# A helical minibinder against Photobacterium tRNA nucleotidyltransferase

The starting design was an 81-residue minibinder that laid two helices against tRNA nucleotidyltransferase from Photobacterium.

Target sequence: MTADKVIQIYSLFQQSAITVWIDGGWGIDALLGQQTRNHSDLDIVIQVHDVEKAIHILQEKGYMKQAEANVGDHNFVMIGDTDQIDFHVICFDDDGKGIYGPPDKNVFYPDYAFGHSGEIKGLTVNCISPQYQLESHSGYALRPCDFLDTQRLCEEFQLPVPCWLEPLS

Starting binder sequence: MTRRQRERREEIYKEYKEEMKELNKELGKLFLEFMKKMEKKGKKGVISQEEFEEAFEEMMKGLYKRTDEKKEEFEERMKNI

Structure prediction before any mutation:
Amino acid sequence: MTADKVIQIYSLFQQSAITVWIDGGWGIDALLGQQTRNHSDLDIVIQVHDVEKAIHILQEKGYMKQAEANVGDHNFVMIGDTDQIDFHVICFDDDGKGIYGPPDKNVFYPDYAFGHSGEIKGLTVNCISPQYQLESHSGYALRPCDFLDTQRLCEEFQLPVPCWLEPLS
Amino acid sequence: MTRRQRERREEIYKEYKEEMKELNKELGKLFLEFMKKMEKKGKKGVISQEEFEEAFEEMMKGLYKRTDEKKEEFEERMKNI
């Protein structure tokens, strides 16, 4: 997933009045204002009412929805020739939380995850916030890129150092 | 999903997060050791991203096996709610 492709995809959604937030590794690089590494995927947070239109736009660009991902109703993947786009589908509640999945499971993006922007090759993009990007890394096994990404994020935004970075601080 | 099932699901998820937090602390210590080795050998910034990631994953594979086992255990517990 190249920076030029990220810009192209984001601009297509913007032109179609689809609000998205860049998450994951591209979201962190956008918050940092520079590409720090290669990324295979683009992670996007999208509202449920925009999903159908977003899928059609990407199908016209040669992406295909992955046929079988029995991993929740609120995630899907669009597969391209050389890359993929991972979607997290949310519904905002009255408190500004992005409800992620069935409401009775109580899984959500907090309100402070939204309202931040970053930059990719001069394009301003909506991003998941530095604070929530850091917090969300506590829920899975960390990869080499996760240590570097979270270290850069803490240094740039002066965030409290999480337990997995304590040896490096 | 019943109230009891929801409470049990949240409990299992909380336990998994705490276990993963401990494993990520161990991964962080090994990551620091790896970065020191790469710097001492003069390899920092000389090798490709792929070579860096591959060398790190090889060093961590025993610990990643433990994280995979914990994920499988978590998924099995979620199926049995």

The binder's first helix crossed a target loop (S138 to R143) and a largely nonpolar helical patch that included F147, L148, P167 and L168. Its second helix lay over the target's A141, R143 and P144. Below, residues numbered above 81 belong to the target, and lower numbers belong to the binder unless marked otherwise.

All structures and outcomes here were computed, and none was confirmed by experiment. Each step mutated the working design, the best one found up to that point, and was compared with it.

## The nonpolar patch and the neighboring loop

The first step was G28A, in the first helix, where glycine only grazed the target's F147, W164 and P167. Predicted binding strength was far higher than for the starting design. Alanine packed against F147, P167 and L168, while the binder's N24 and K25 gained contact with W164. The methyl group probably filled a small hydrophobic gap, and alanine also favors a helix more than glycine does. G28A was carried forward.

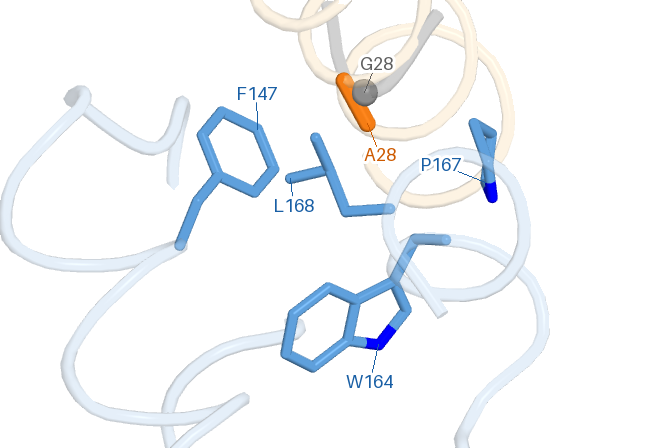
G28A beside the target's F147, W164, P167 and L168, with the old side chain gray, the new one orange and target residues blue. Here and below, any dashes link polar atoms that lie close in one sampled model; the text counts only contacts that most of the models share.

Y64V replaced a second-helix tyrosine that rested on A141 and hydrogen-bonded to the backbone of L142. With this mutation, modelled binding went down sharply, and it was discarded. No reliable pose emerged. Valine is short, cannot form a side-chain hydrogen bond and suits helices poorly, so it may have removed an anchor that this design needed.

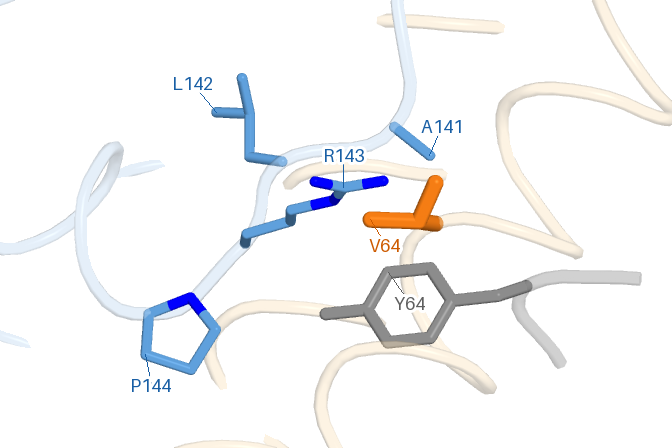
Y64V laid onto the earlier pose, near the target's A141, L142, R143 and P144.

M1R+N24V changed the N-terminal methionine, which brushed D104, and a first-helix asparagine that hydrogen-bonded to the backbones of Y140 and L142 and packed against L142 and W164. The binder ended up with much worse predicted binding, and both mutations were dropped. The variant could not be placed with confidence. Losing the asparagine's hydrogen bonds was the likelier cause, although the pair was not separated.

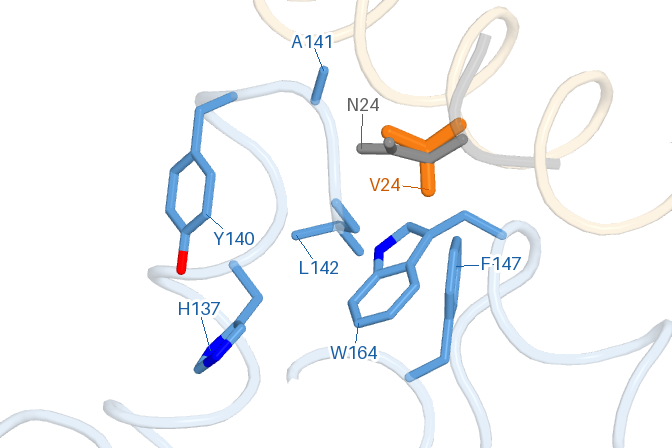
N24V laid onto the earlier pose, near the target's Y140, A141, L142 and W164.

## The edges of the patch and the target's R143

L27F+E57Y introduced two aromatic rings. L27, in the first helix, had packed against F147, while E57, in the second, had touched R143 and P144 and formed a salt bridge with R143. Computed binding was judged far worse, and the pair was set aside. F27 still met F147, but Y57 kept only P144. Elsewhere, A28 lost F147 and N24 lost its bond to L142. A missing charge pair, crowding by the larger ring at 27, or both could have been responsible.

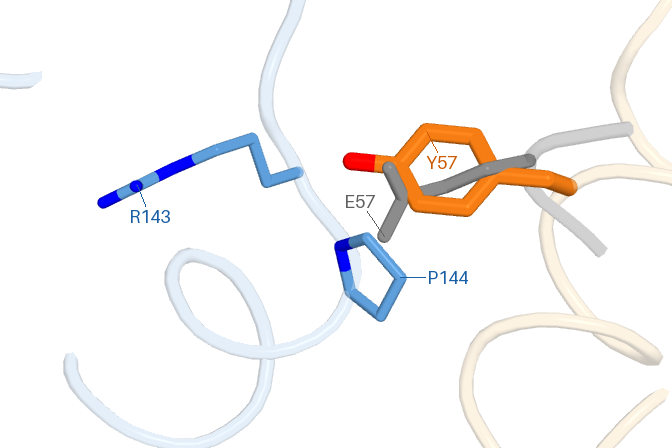
E57Y beside the target's R143 and P144.

K29Q+Q49H altered a first-helix lysine lying against P167 and a second-helix glutamine that skimmed L148. The predicted association was much weaker than in the working design, so neither was kept. Q29 still lay on P167, whereas H49 had no stable partner. Nearby, E50 lost a hydrogen bond to the target's N38 and E53 left P144. These shifts suggested a disturbed second helix without establishing which mutation caused it.

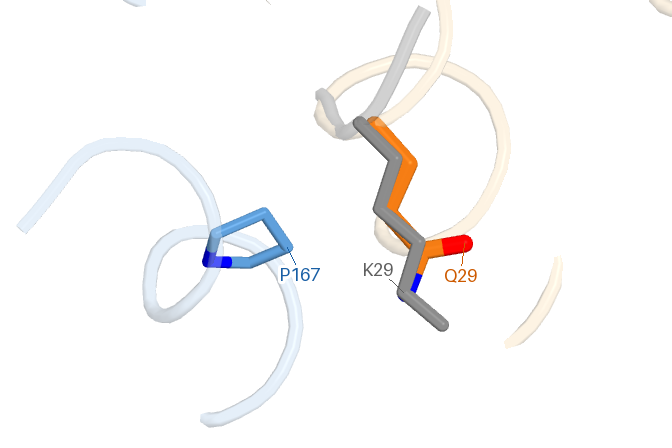
K29Q beside the target's P167.

K17Q+K25A shortened two first-helix lysines. K17 had hydrogen-bonded to S138, and K25 had packed against W164 and P167. Binding strength appeared far lower in the prediction, and both lysines stayed. Q17 only grazed S138, and A25 made only glancing contact with C163, W164 and P167. Lysine offers a long nonpolar stem as well as a charged tip, and the shorter residues probably lacked the reach for these contacts.

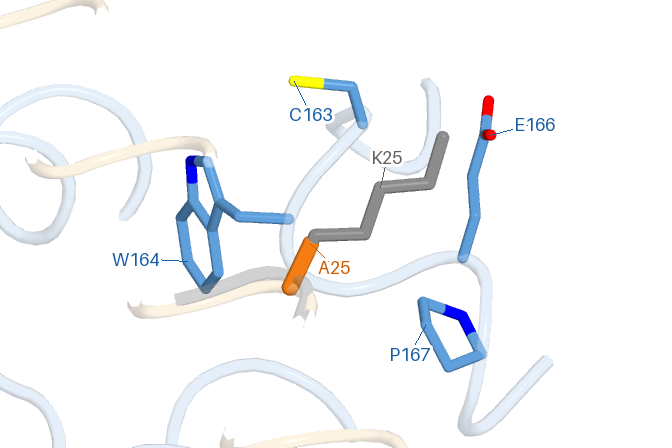
K25A near the target's C163, W164, E166 and P167.

E57R reversed the charge of the glutamate that paired with R143 and touched P144. When it was applied, expected binding went down, and glutamate was retained. R57 scarcely reached R143, and N24 lost contact with W164. An attractive pair had become two positive charges, which suggested that an acidic partner for R143 was useful, in keeping with the earlier variant containing E57Y.

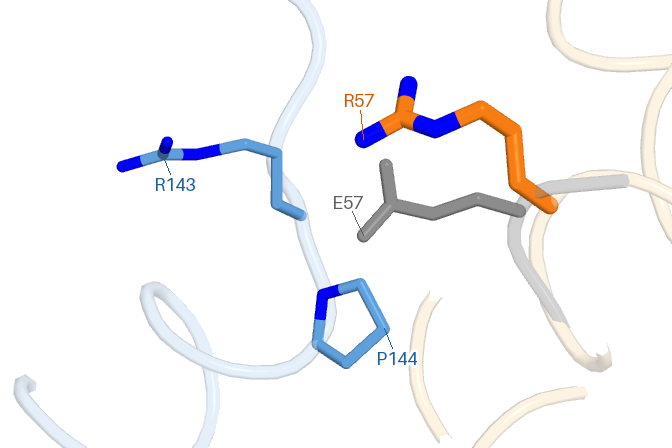
E57R beside the target's R143 and P144.

## The loop near G139 and the second helix

M1F+Y16F replaced the methionine that brushed D104 and removed the hydroxyl through which Y16, in the first helix, bonded to the G139 backbone. The binder came out far worse in the computed comparison, and the pair was rejected. Neither phenylalanine held a consistent target contact, and A28 lost L168. The missing hydrogen bond was a plausible cause, though M1F could have contributed.

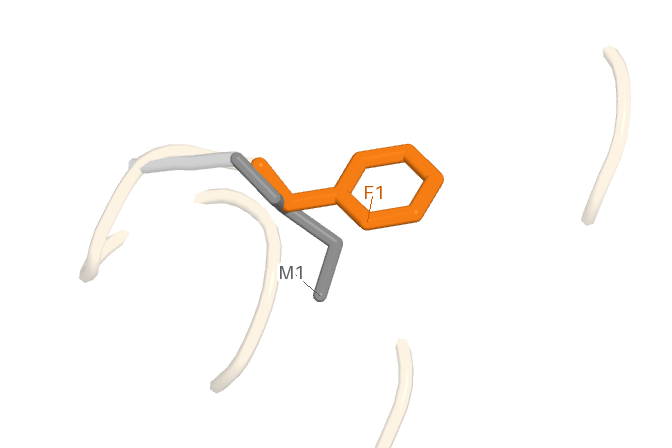
M1F with the old binder laid onto the new pose, and no target residue close enough to be drawn.

Y16F+E53Q removed the same hydroxyl and neutralized a second-helix glutamate that packed against P144 and C145. Predicted binding was rated far below that of the working design, which stayed unchanged. There was no dependable pose to inspect. Two poor results sharing Y16F pointed to the bond with G139, but that mutation was never tested alone.

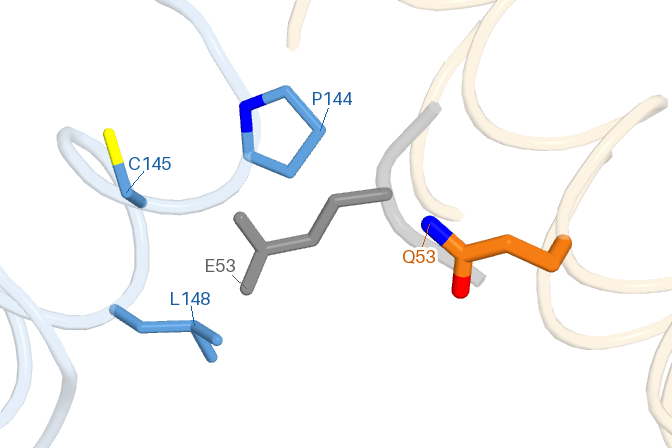
E53Q laid onto the earlier pose, near the target's P144, C145 and L148.

L63F enlarged a second-helix leucine that had no regular contact with the target. The modelled interaction was much weaker, and leucine was restored. The variant had no trustworthy pose, and the contacts did not explain the loss. A rigid ring may have fitted badly between the binder's own helices or against the target.

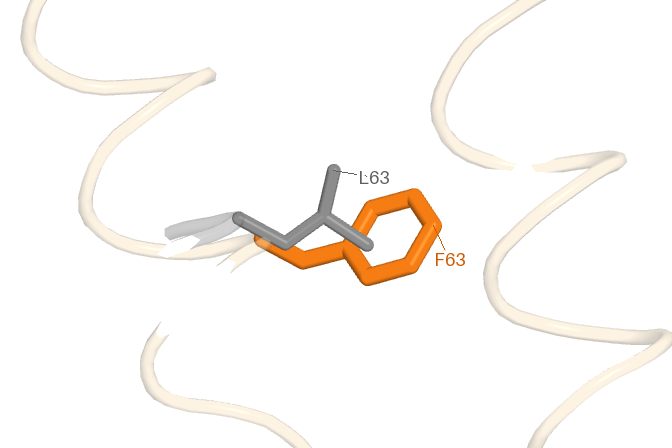
L63F, with no target residue close enough to be drawn.

## The surfaces around P144 and W164

F31L+M60D reduced a first-helix phenylalanine that packed against P144, F147, L148 and L168, and put an acid in place of a second-helix methionine with no stable target contact. Predicted binding strength was higher than for the working design, and both mutations were carried forward. L31 kept all those partners except L148, while D60 made no steady contact in this structure. K25 gained a salt bridge with E166, and M20 settled on A141. The smaller leucine may have let the helix seat differently, but neither mutation could be credited alone.

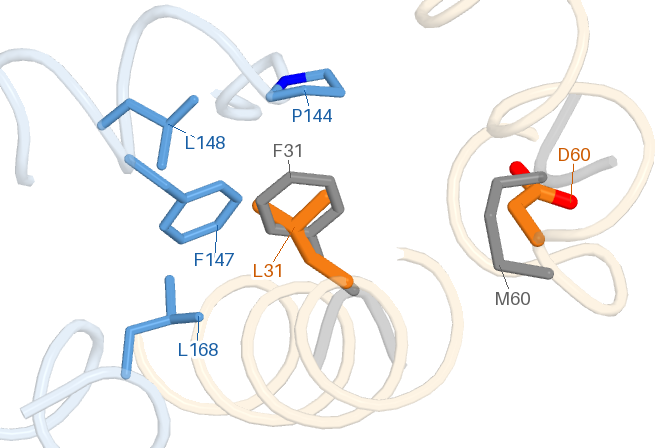
F31L+M60D with the target's P144, F147, L148 and L168.

K21N+L63M changed a first-helix lysine that rested on C163 and the second-helix leucine that lacked a consistent partner. With this pair, computed binding went up, and both joined the working design. N21 hydrogen-bonded to the G139 backbone and packed against W164. M63 reached P144, as did M59, and L31 gained L148, although N24 lost its bond to L142. The short amide seemed to suit the exposed loop backbone, and flexible methionine may have fitted where phenylalanine had not. Their separate contributions remained unknown.

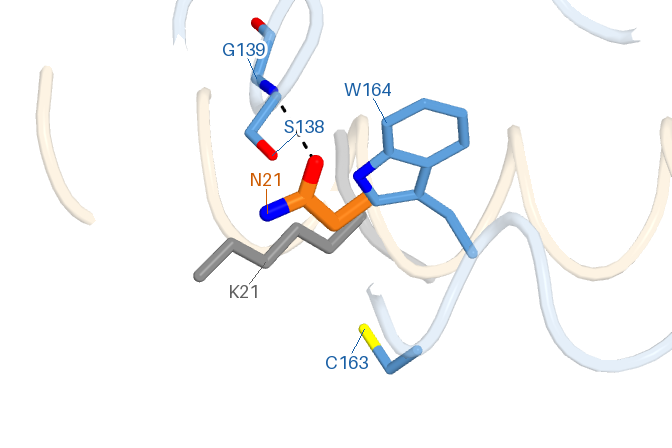
K21N among the target's S138, G139, C163 and W164.

## Polar side chains along both helices

K29R exchanged the lysine on P167 for another long, positive residue. The binder ended up with about the same predicted binding, and lysine was kept. Arginine also packed against P167, probably because either side chain's stem could serve.

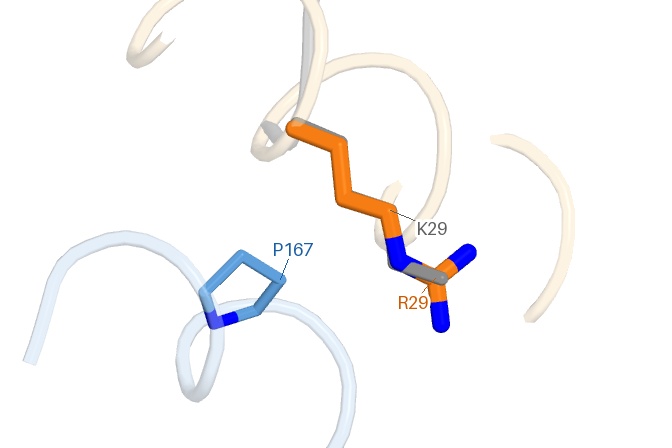
K29R beside the target's P167.

N24D put a charge on the residue that now hydrogen-bonded to the Y140 backbone and packed against L142 and F147. Modelled binding was judged far worse, so asparagine stayed. D24 kept that packing and added W164, but bonded to the backbone of L142 instead of Y140. Aspartate has nearly the same shape, yet it lacks the amide's hydrogen-bond donor and is costly to bury among nonpolar groups. Together with the N24V variant, this suggested that the site preferred a neutral, polar side chain.

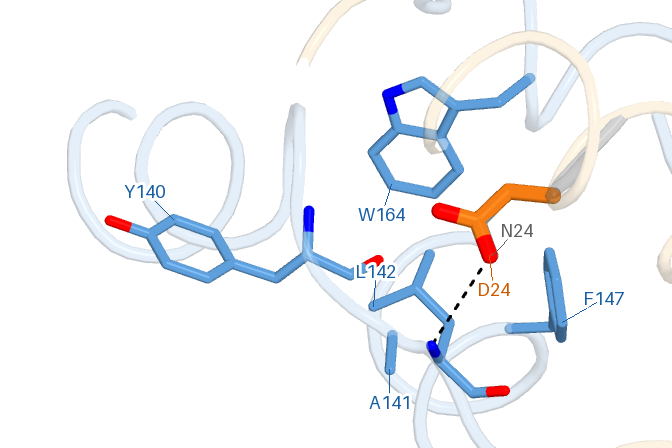
N24D among the target's Y140, A141, L142, F147 and W164.

K29Q+Y64N replaced the lysine on P167 and the tyrosine that by now packed against R143. The predicted association was about as strong as in the working design, and the pair was not adopted. Q29 kept P167, while N64 only brushed R143. The ring at 64 therefore seemed dispensable here, despite the Y64V result. Asparagine's polarity might explain the difference, as might the tyrosine having already lost its backbone bond. The tolerance of K29Q also cast suspicion on Q49H in the earlier pair, although the background had changed.

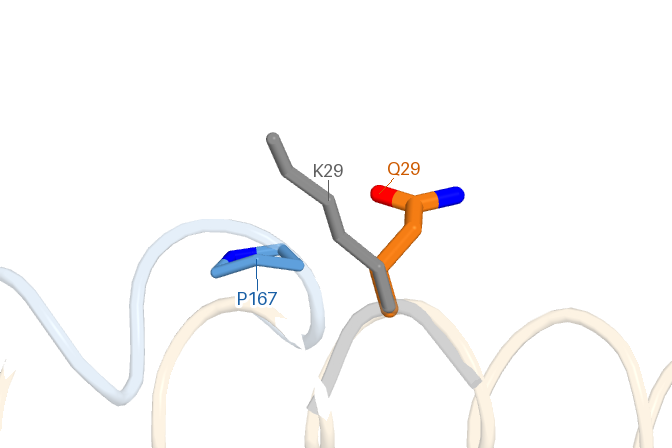
K29Q beside the target's P167.

## What the target wants from a binder

The best design carried K21N+N24 alongside G28A+F31L+M60D+L63M, that is, five mutations with the original N24 left intact. Its interface was modelled with confidence, and its predicted binding was far better than at the start. In this structure, D60 formed a salt bridge with R143 and touched P144, while E57 was no longer among the interface residues.

Final binder sequence: MTRRQRERREEIYKEYKEEMNELNKELAKLLLEFMKKMEKKGKKGVISQEEFEEAFEEMDKGMYKRTDEKKEEFEERMKNI

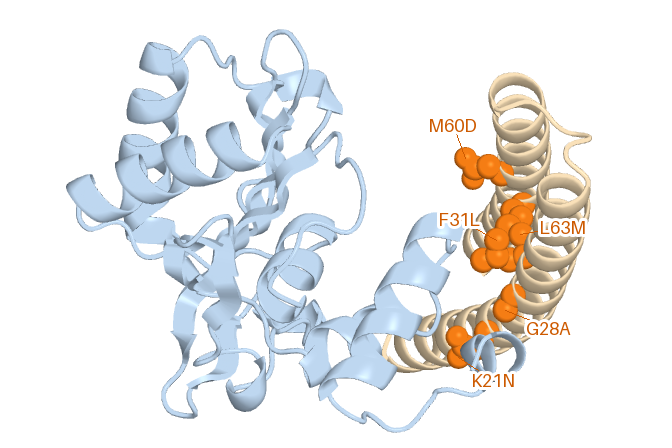
The whole final complex, with the target pale blue, the binder pale orange and side chains that differ from the start as orange spheres.

The predictions favored compact nonpolar side chains over the target's F147, P167 and L168. Alanine at binder position 28 gave the clearest single gain, and leucines at 27, 31 and 32 completed that surface. The target loop was best met by neutral hydrogen-bonding groups, above all N24 against Y140, with N21 and probably Y16 serving G139. Long side chains at 17 and 25 appeared useful, with K25 lying across W164 and P167 and pairing with E166. On the second helix, the models favored an acid near R143 and a cover of F56, M59 and M63 over P144.

Position 29 tolerated arginine or glutamine, and position 64 accepted asparagine in the later design. The predictions argued against aspartate at 24, arginine at 57, phenylalanine at 63 and, at least in the early design, valine at 64. Less certainly, because the mutations came in pairs, they also discouraged valine at 24, aromatic rings at 27 and 57, and removal of the hydroxyl at 16.